Shaping a nanobody against a chemotaxis methylesterase

The starting design is a nanobody that sits against a mostly helical patch of its target, chemotaxis response regulator protein-glutamate methylesterase, using all three CDR loops and part of its framework. Every structure and binding effect here is a model prediction, not an experimental finding.

The target sequence, possibly one domain of the protein: MKAEHKVKLFLVDDDAVFLKSLEIQFMEHTNFDVETFSTGELCIQNLAKKPDVIVLDYHLDGVVKNAINGMQTLDIIKDTNGGIPVIMLSSQDKIEVAVSCMHHKAFDYVVKSETAFIRLQKVISNIFKYQKMEKELSWYMDRM

The starting nanobody: EVQLVESGGGLVQAGGSLRLSCVASGISVEYSALAWYRQPPGNERDWVATIVLEILLYADSVKGRFTVSRDNAKNTLYLQMNSLEPEDTATYYCWDYQNPIWGQGTLVTVSS

Structure prediction before any mutation:
Amino acid sequence: MKAEHKVKLFLVDDDAVFLKSLEIQFMEHTNFDVETFSTGELCIQNLAKKPDVIVLDYHLDGVVKNAINGMQTLDIIKDTNGGIPVIMLSSQDKIEVAVSCMHHKAFDYVVKSETAFIRLQKVISNIFKYQKMEKELSWYMDRM
Amino acid sequence: EVQLVESGGGLVQAGGSLRLSCVASGISVEYSALAWYRQPPGNERDWVATIVLEILLYADSVKGRFTVSRDNAKNTLYLQMNSLEPEDTATYYCWDYQNPIWGQGTLVTVSS
Repeated sequence: MKAEHKVKLFLVDDDAVFLKSLEIQFMEHTNFDVETFSTGELCIQNLAKKPDVIVLDYHLDGVVKNAINGMQTLDIIKDTNGGIPVIMLSSQDKIEVAVSCMHHKAFDYVVKSETAFIRLQKVISNIFKYQKMEKELSWYMDRM
Repeated sequence: EVQLVESGGGLVQAGGSLRLSCVASGISVEYSALAWYRQPPGNERDWVATIVLEILLYADSVKGRFTVSRDNAKNTLYLQMNSLEPEDTATYYCWDYQNPIWGQGTLVTVSS
């Protein structure tokens, strides 16, 4: 019997209270293997763990001096492994921020709110549905 | 007013070595997230390596042959290139993820 794969989720945010709240919600409502990081540098240092999805705060440089920001972190993640879906989180609901994140190849952009967990769960579900459909199509194409 | 100036390129035979330099002004190489990219003739720019604090990341094609380092006193980023192959022929650029402006780069030509 093969062991069932647990989704490995990275949560990256320098707001310790928000980060802990989000971690608890994922632990209570999913079977995901959740790891949290307070800086982009810590996230990057752990990319060898091959997370299935990263939730990444847009700012990240508000608490730790000289910390890289969310966009720098996104760019480095995409340089090293462009296949990891990254969902950007921001307290701002600005179209130019969302467009910039998409230009930098984020999978999606979510505004921080009391409903952020629900929206993130939906985006993550859509990522996995898309990946499953791609795998099934690839399997059929290989059999033809 | 950030400026990154690449140098150290040239013609080298396969199997040889070169050390590229990137002198920075307007930023601190110690605290910046920096990278090397290269653009082979007629091709798009490819990522080569990244340095963030003590974290070093390399493209698979250069692992074990190329090494990134800094000299904080000289505010300079280095790329040591060993066991060079003709496929390494490119214009090499240093890059600051915070300030997305490309310099002129430095041409490396590896002959067989």

Residues are numbered sequentially along each chain, not by an antibody scheme. In the binder's CDR3, Tyr97 lies against the target's Gln72, Asp75 and Ile76 and hydrogen bonds to Asp79, while Gln98 reaches target Asn69 and Gln72. From the framework, Tyr37 also hydrogen bonds to target Asp79, Trp47 covers Asp79 and Thr80, and Thr50 meets Ile76. CDR2's Leu53 and Ile55 rest on target Glu41, with Ile55 extending to Gln45, and CDR1's Tyr31 touches target Asn66.

What does Y31F/L53M/Y97W do? It is predicted to destabilize the complex strongly, leaving no reliable pose. The bulkier tryptophan lacks Tyr97's hydroxyl and may forfeit the hydrogen bond to target Asp79, but any of the three swaps could be responsible.

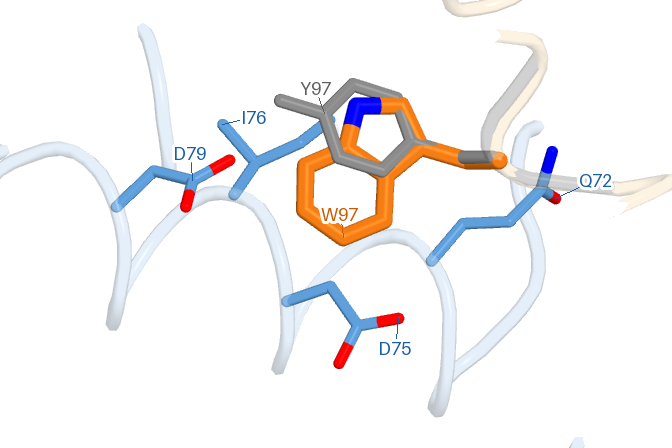
Y97W overlaid on the earlier pose, with the old side chain gray, the new one orange and target Gln72, Asp75, Ile76 and Asp79 blue. Only one of the repeated predictions is pictured each time, with dashes for its possible hydrogen bonds; the discussion ignores those that don't recur across predictions.

What about tryptophan in different company, as I55V/L57N/Y97W? Again the prediction is a large destabilization, with the binder's position uncertain. Shortening Ile55 and making Leu57 polar could thin CDR2's contact with the target helices, so the tryptophan's own effect remains unknown.

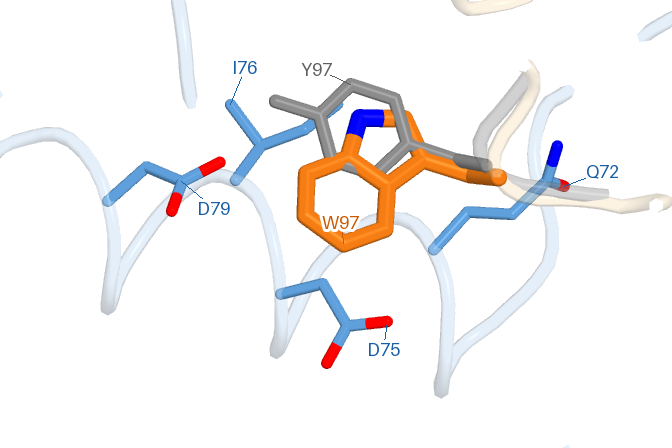
Y97W overlaid on the earlier pose, near target Gln72, Asp75, Ile76 and Asp79.

How does Q98E fare alone? This swap is predicted to destabilize the complex sharply, and no clear pose emerges. Gln98 hydrogen bonds to target Asn69. Glutamate has a similar shape but cannot donate a hydrogen bond, and its charge may be unwelcome near an already acidic surface.

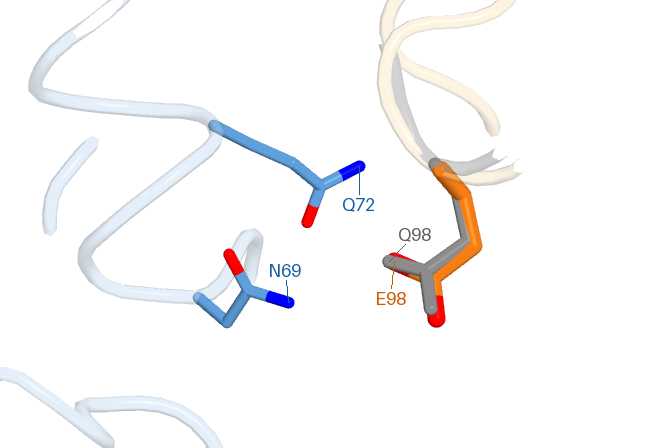
Q98E placed on the earlier pose, beside target Asn69 and Gln72.

What happens with L57Y in CDR2? The complex is predicted to be far less stable, with no dependable arrangement. Leu57 only grazes target Ile44, Ile76 and Thr80, but light contact need not mean there is room for a rigid aromatic ring.

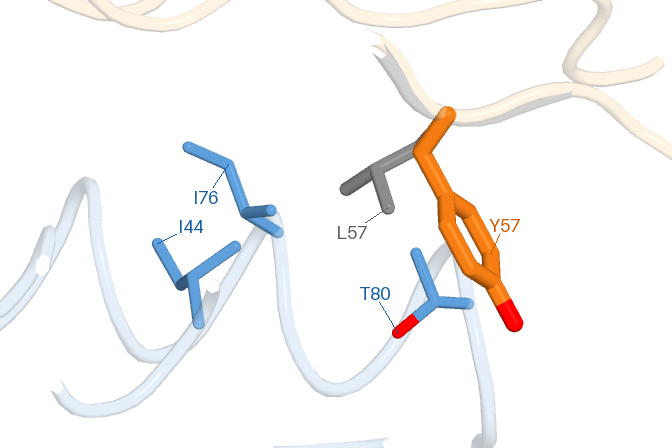
L57Y placed on the earlier pose, near target Ile44, Ile76 and Thr80.

What comes of A33L/Y97A/Q98T? Together these swaps are predicted to destabilize the complex greatly. CDR1's Ala33, which brushes target Ile68, Gln72 and Ile76, grows larger, while CDR3 gives up the side chains that bond to target Asp79 and Asn69. Crowding and lost contacts are both plausible, and there is no trustworthy pose to tell them apart.

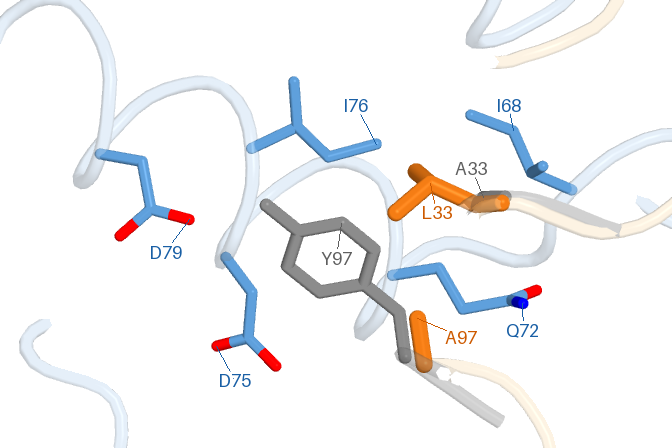
Y97A and A33L overlaid on the earlier pose, with target Ile68, Gln72, Asp75, Ile76 and Asp79.

How does the framework swap T50F do? A large destabilization is predicted, and the pose becomes doubtful. Thr50 already sits against target Ile76, so a phenyl ring may hold the two surfaces apart.

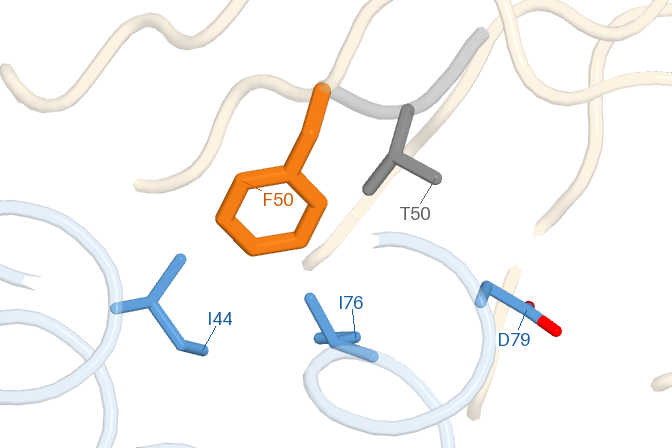
T50F with target Ile44, Ile76 and Asp79.

What is the effect of Y31F/L57V/Y97F? This design is predicted to destabilize the complex, and it docks differently. Phe97 lies against target Thr39, Glu41 and Leu42, away from the tyrosine's old partners. Val57 meets target Ile68, and residue 31 trades its contact with target Asn66 for a backbone hydrogen bond to Gln45. Tyr97's hydroxyl may help set the original orientation, though this design does not isolate it.

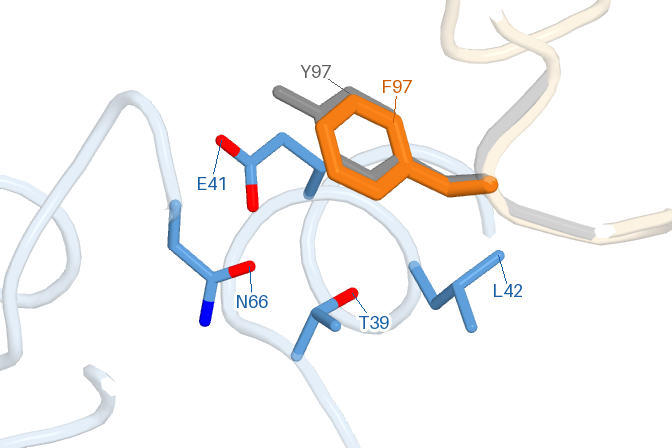
Y97F with the old binder overlaid on the new pose, near target Thr39, Glu41, Leu42 and Asn66.

And T50V? It too is predicted to destabilize the complex strongly, without a settled pose. Valine is about threonine's size and ought to suit target Ile76, so bulk cannot explain both results here. Threonine's hydroxyl may matter, although the contacts do not show how.

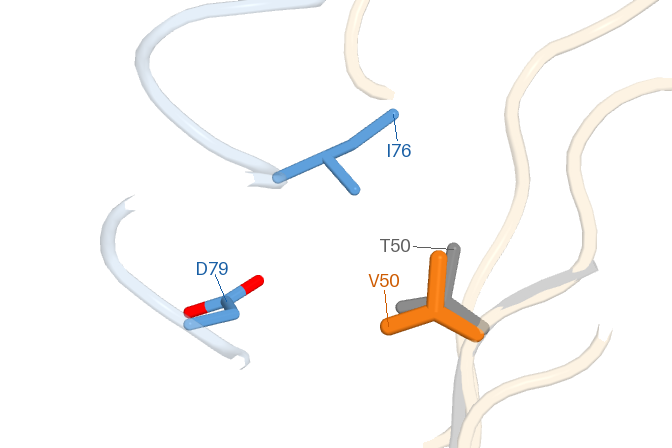
T50V placed on the earlier pose, beside target Ile76 and Asp79.

What does Y31R do in CDR1? The prediction is a less stable complex. Arginine only skims target Asn66, where the tyrosine rested. Binder Tyr97 also loses contact with target Gln72, and Gln98 loses its hydrogen bond to Asn69, suggesting that the ring helps seat CDR3.

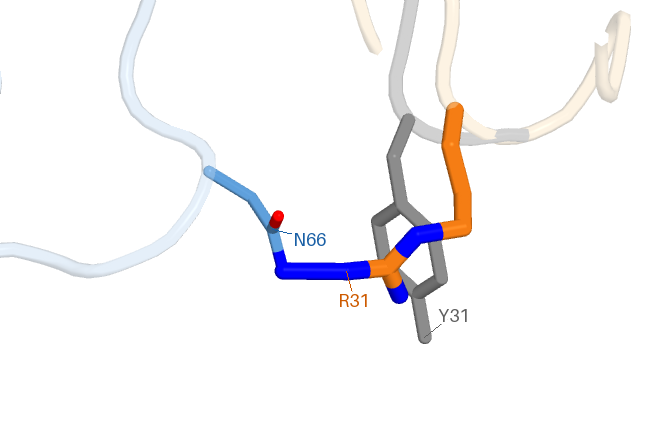
Y31R beside target Asn66.

How about Y31L/L53I/L57F? These swaps are predicted to destabilize the complex severely, and the binder cannot be placed with confidence. All three new side chains are hydrophobic, but they change the shapes offered to target Asn66, Glu41 and the patch around Ile76. Greasiness alone seems insufficient.

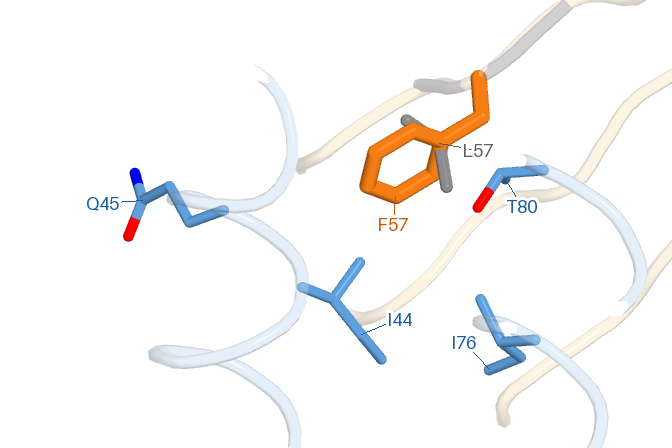
L57F overlaid on the earlier pose, with target Ile44, Gln45, Ile76 and Thr80.

What follows from V52I in CDR2? The extra carbon is predicted to destabilize the complex. Val52 lightly touches target Glu41, Ile68 and Ile76, and isoleucine makes fuller contact with the latter two. However, binder Leu53 comes away from target Glu41, so the local gain may disturb the rest of the loop.

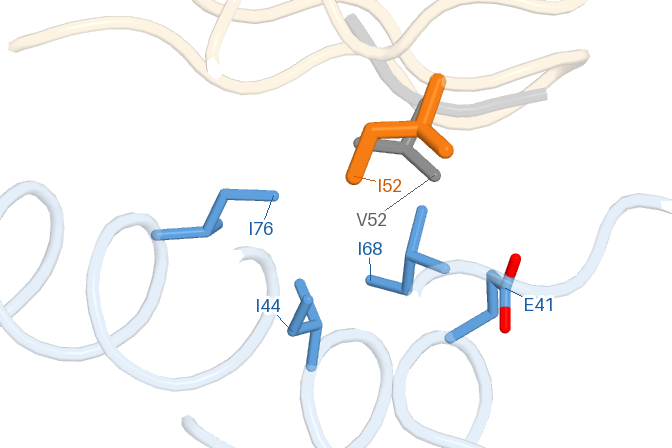
V52I among target Glu41, Ile44, Ile68 and Ile76.

How does Q98Y compare? It is predicted to leave the complex much less stable and the pose uncertain. A large ring probably cannot reproduce the way glutamine's flexible amide reaches target Asn69.

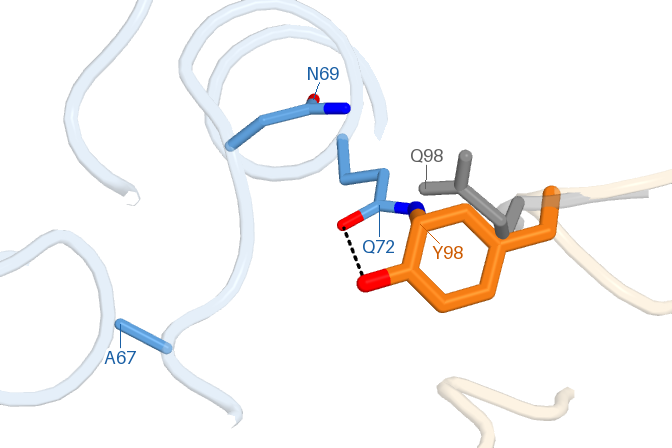
Q98Y near target Ala67, Asn69 and Gln72.

What if CDR2 takes V52N/L53Y/I55V? Heavy destabilization is predicted, with no convincing pose. The design puts a polar amide near target Ile68 and Ile76 and reshapes both residues resting on Glu41. Any of these changes could spoil the fit.

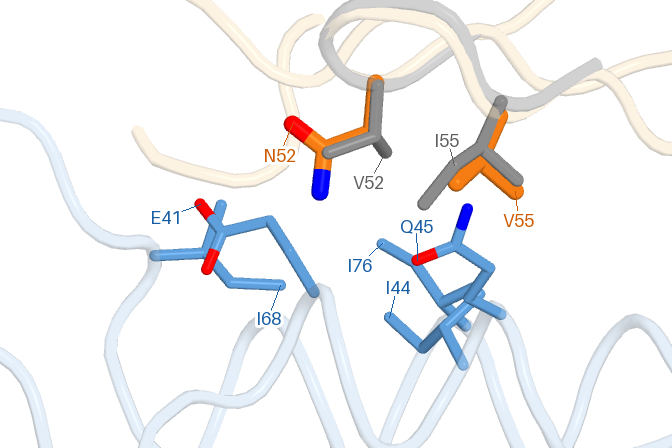
V52N and I55V placed on the earlier pose, with target Glu41, Ile44, Gln45, Ile68 and Ile76.

Where does L57E lead? It is predicted to destabilize the complex greatly, leaving the docking unresolved. A carboxylate is likely a poor neighbor for target Ile44 and Ile76. Taken with the tyrosine result, this suggests the position prefers a medium-sized aliphatic side chain.

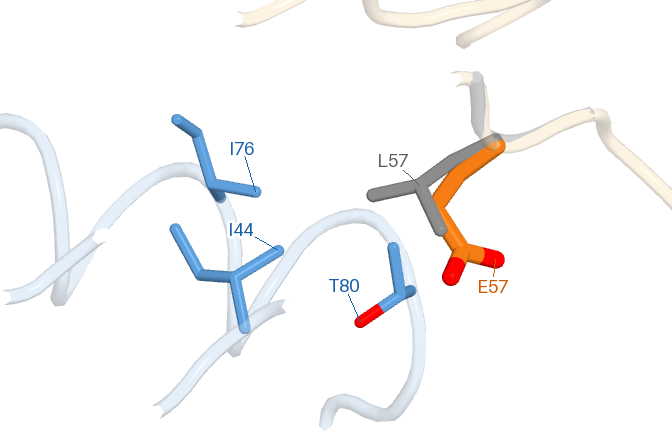
L57E overlaid on the earlier pose, near target Ile44, Ile76 and Thr80.

What does P100R do in CDR3? It is predicted to stabilize the complex strongly, and it replaces the starting sequence as the best design so far. Proline makes no lasting contact with the target. Arginine forms a salt bridge with target Asp75 and both hydrogen bonds to and lies against His104. Its long, positive side chain appears to extend the interface onto a surface that complements it.

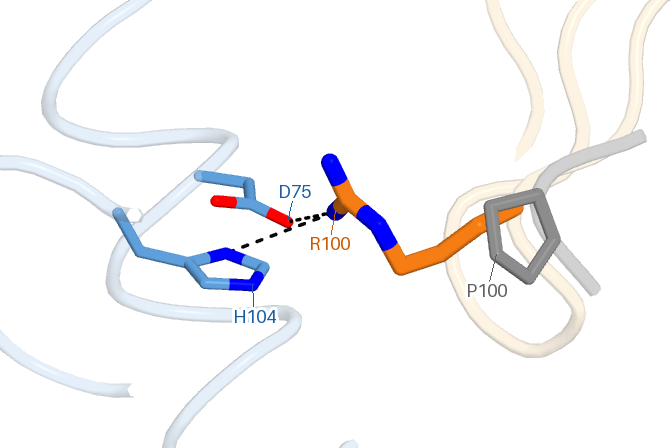
P100R with target Asp75 and His104.

From that design, how does R100K fare? Lysine is predicted to destabilize the complex sharply, so arginine stays. The salt bridge to target Asp75 survives, but the contacts with His104 disappear. Charge seems to be only part of the story, since arginine's broad, flat guanidinium group can serve both partners.

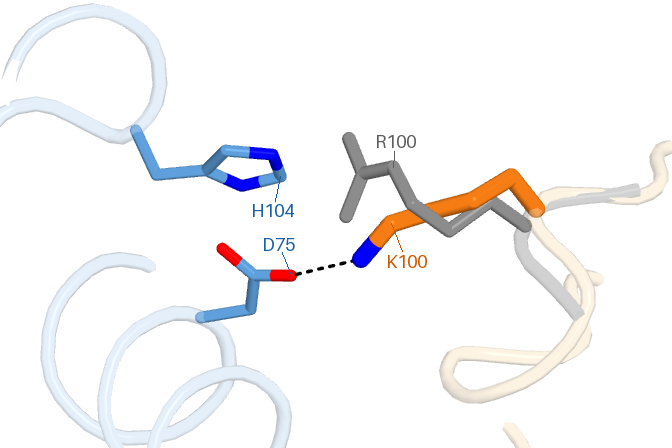
R100K with target Asp75 and His104.

What about E54D in CDR2? Predicted stability is essentially unchanged, and the swap is not kept. Neither acid makes steady contact with the target, which fits the neutral result.

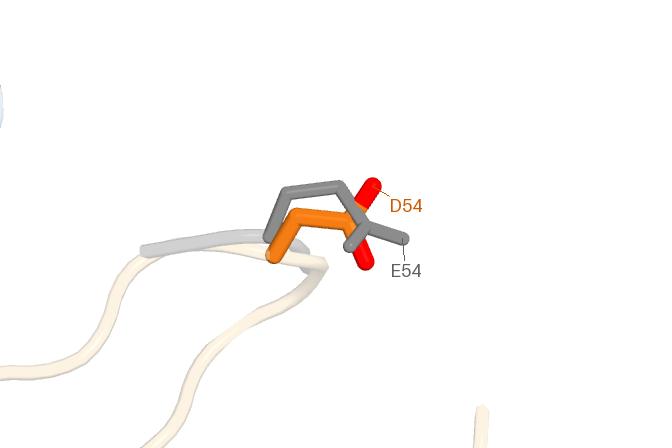
E54D, with no target residue close enough to draw.

What happens when S28T/L53S/Q98E joins Arg100? The combination is predicted to stabilize the complex, and all three swaps are kept. Residue 28 in CDR1 has no steady target contact before or after. Ser53 only brushes target Glu41, and Glu98 keeps the contact with target Gln72 but loses the bond to Asn69. Meanwhile, binder Val52 settles onto target Ile68 and Ile76, and Ile55 gains Ile44. The smaller serine may let CDR2 sit closer, but no single swap can take the credit. Q98E was very costly alone in the starting design, so its effect either depends on context or is outweighed here.

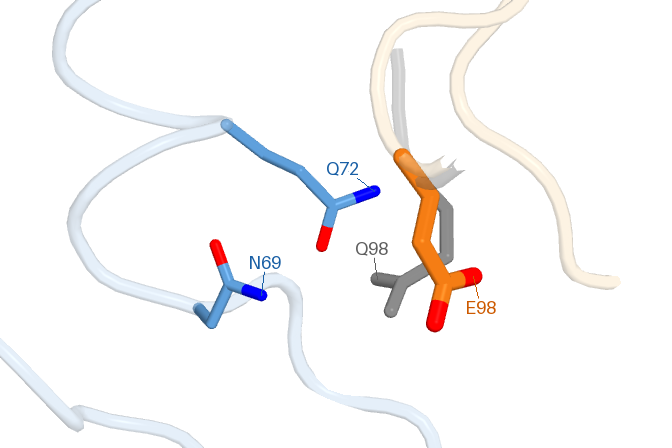
Q98E beside target Asn69 and Gln72.

The best design overall carries S28T/L53S/Q98E/P100R and is predicted to form a far more stable complex than the start, with a confidently modelled interface.

Its sequence: EVQLVESGGGLVQAGGSLRLSCVASGITVEYSALAWYRQPPGNERDWVATIVSEILLYADSVKGRFTVSRDNAKNTLYLQMNSLEPEDTATYYCWDYENRIWGQGTLVTVSS

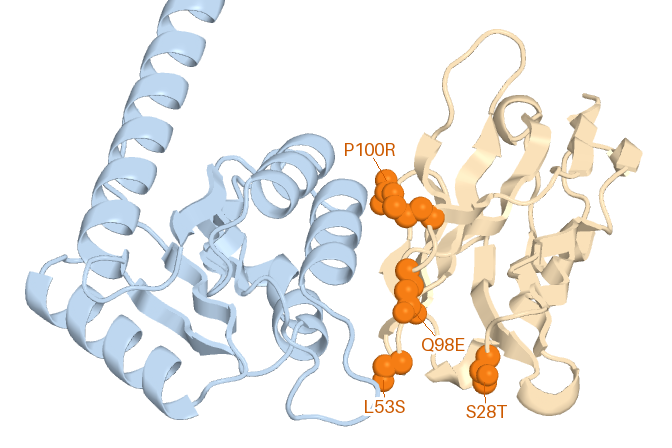
The whole final complex, with the target pale blue, the binder pale orange and the side chains that differ from the start as orange spheres.

For this target, the predictions favor a binder with arginine at 100, engaging target Asp75 and His104, and tyrosine at 97, joining binder Tyr37 and Trp47 around target Asp79. The case for arginine is direct, whereas Tyr97 is only ever changed alongside other residues, and Tyr37 and Trp47 are never varied. Around target Ile44, Ile68, Ile76 and Thr80, they favor modest side chains: the binder's Thr50, Val52, Ile55 and Leu57. They also favor keeping Tyr31 against target Asn66, while serine at 53 and glutamate at 98 are supported only in the final combination. They argue against aromatic rings at binder positions 50, 57 and 98, an acid at 57 and arginine at 31, and even against seemingly conservative swaps such as T50V, V52I and R100K.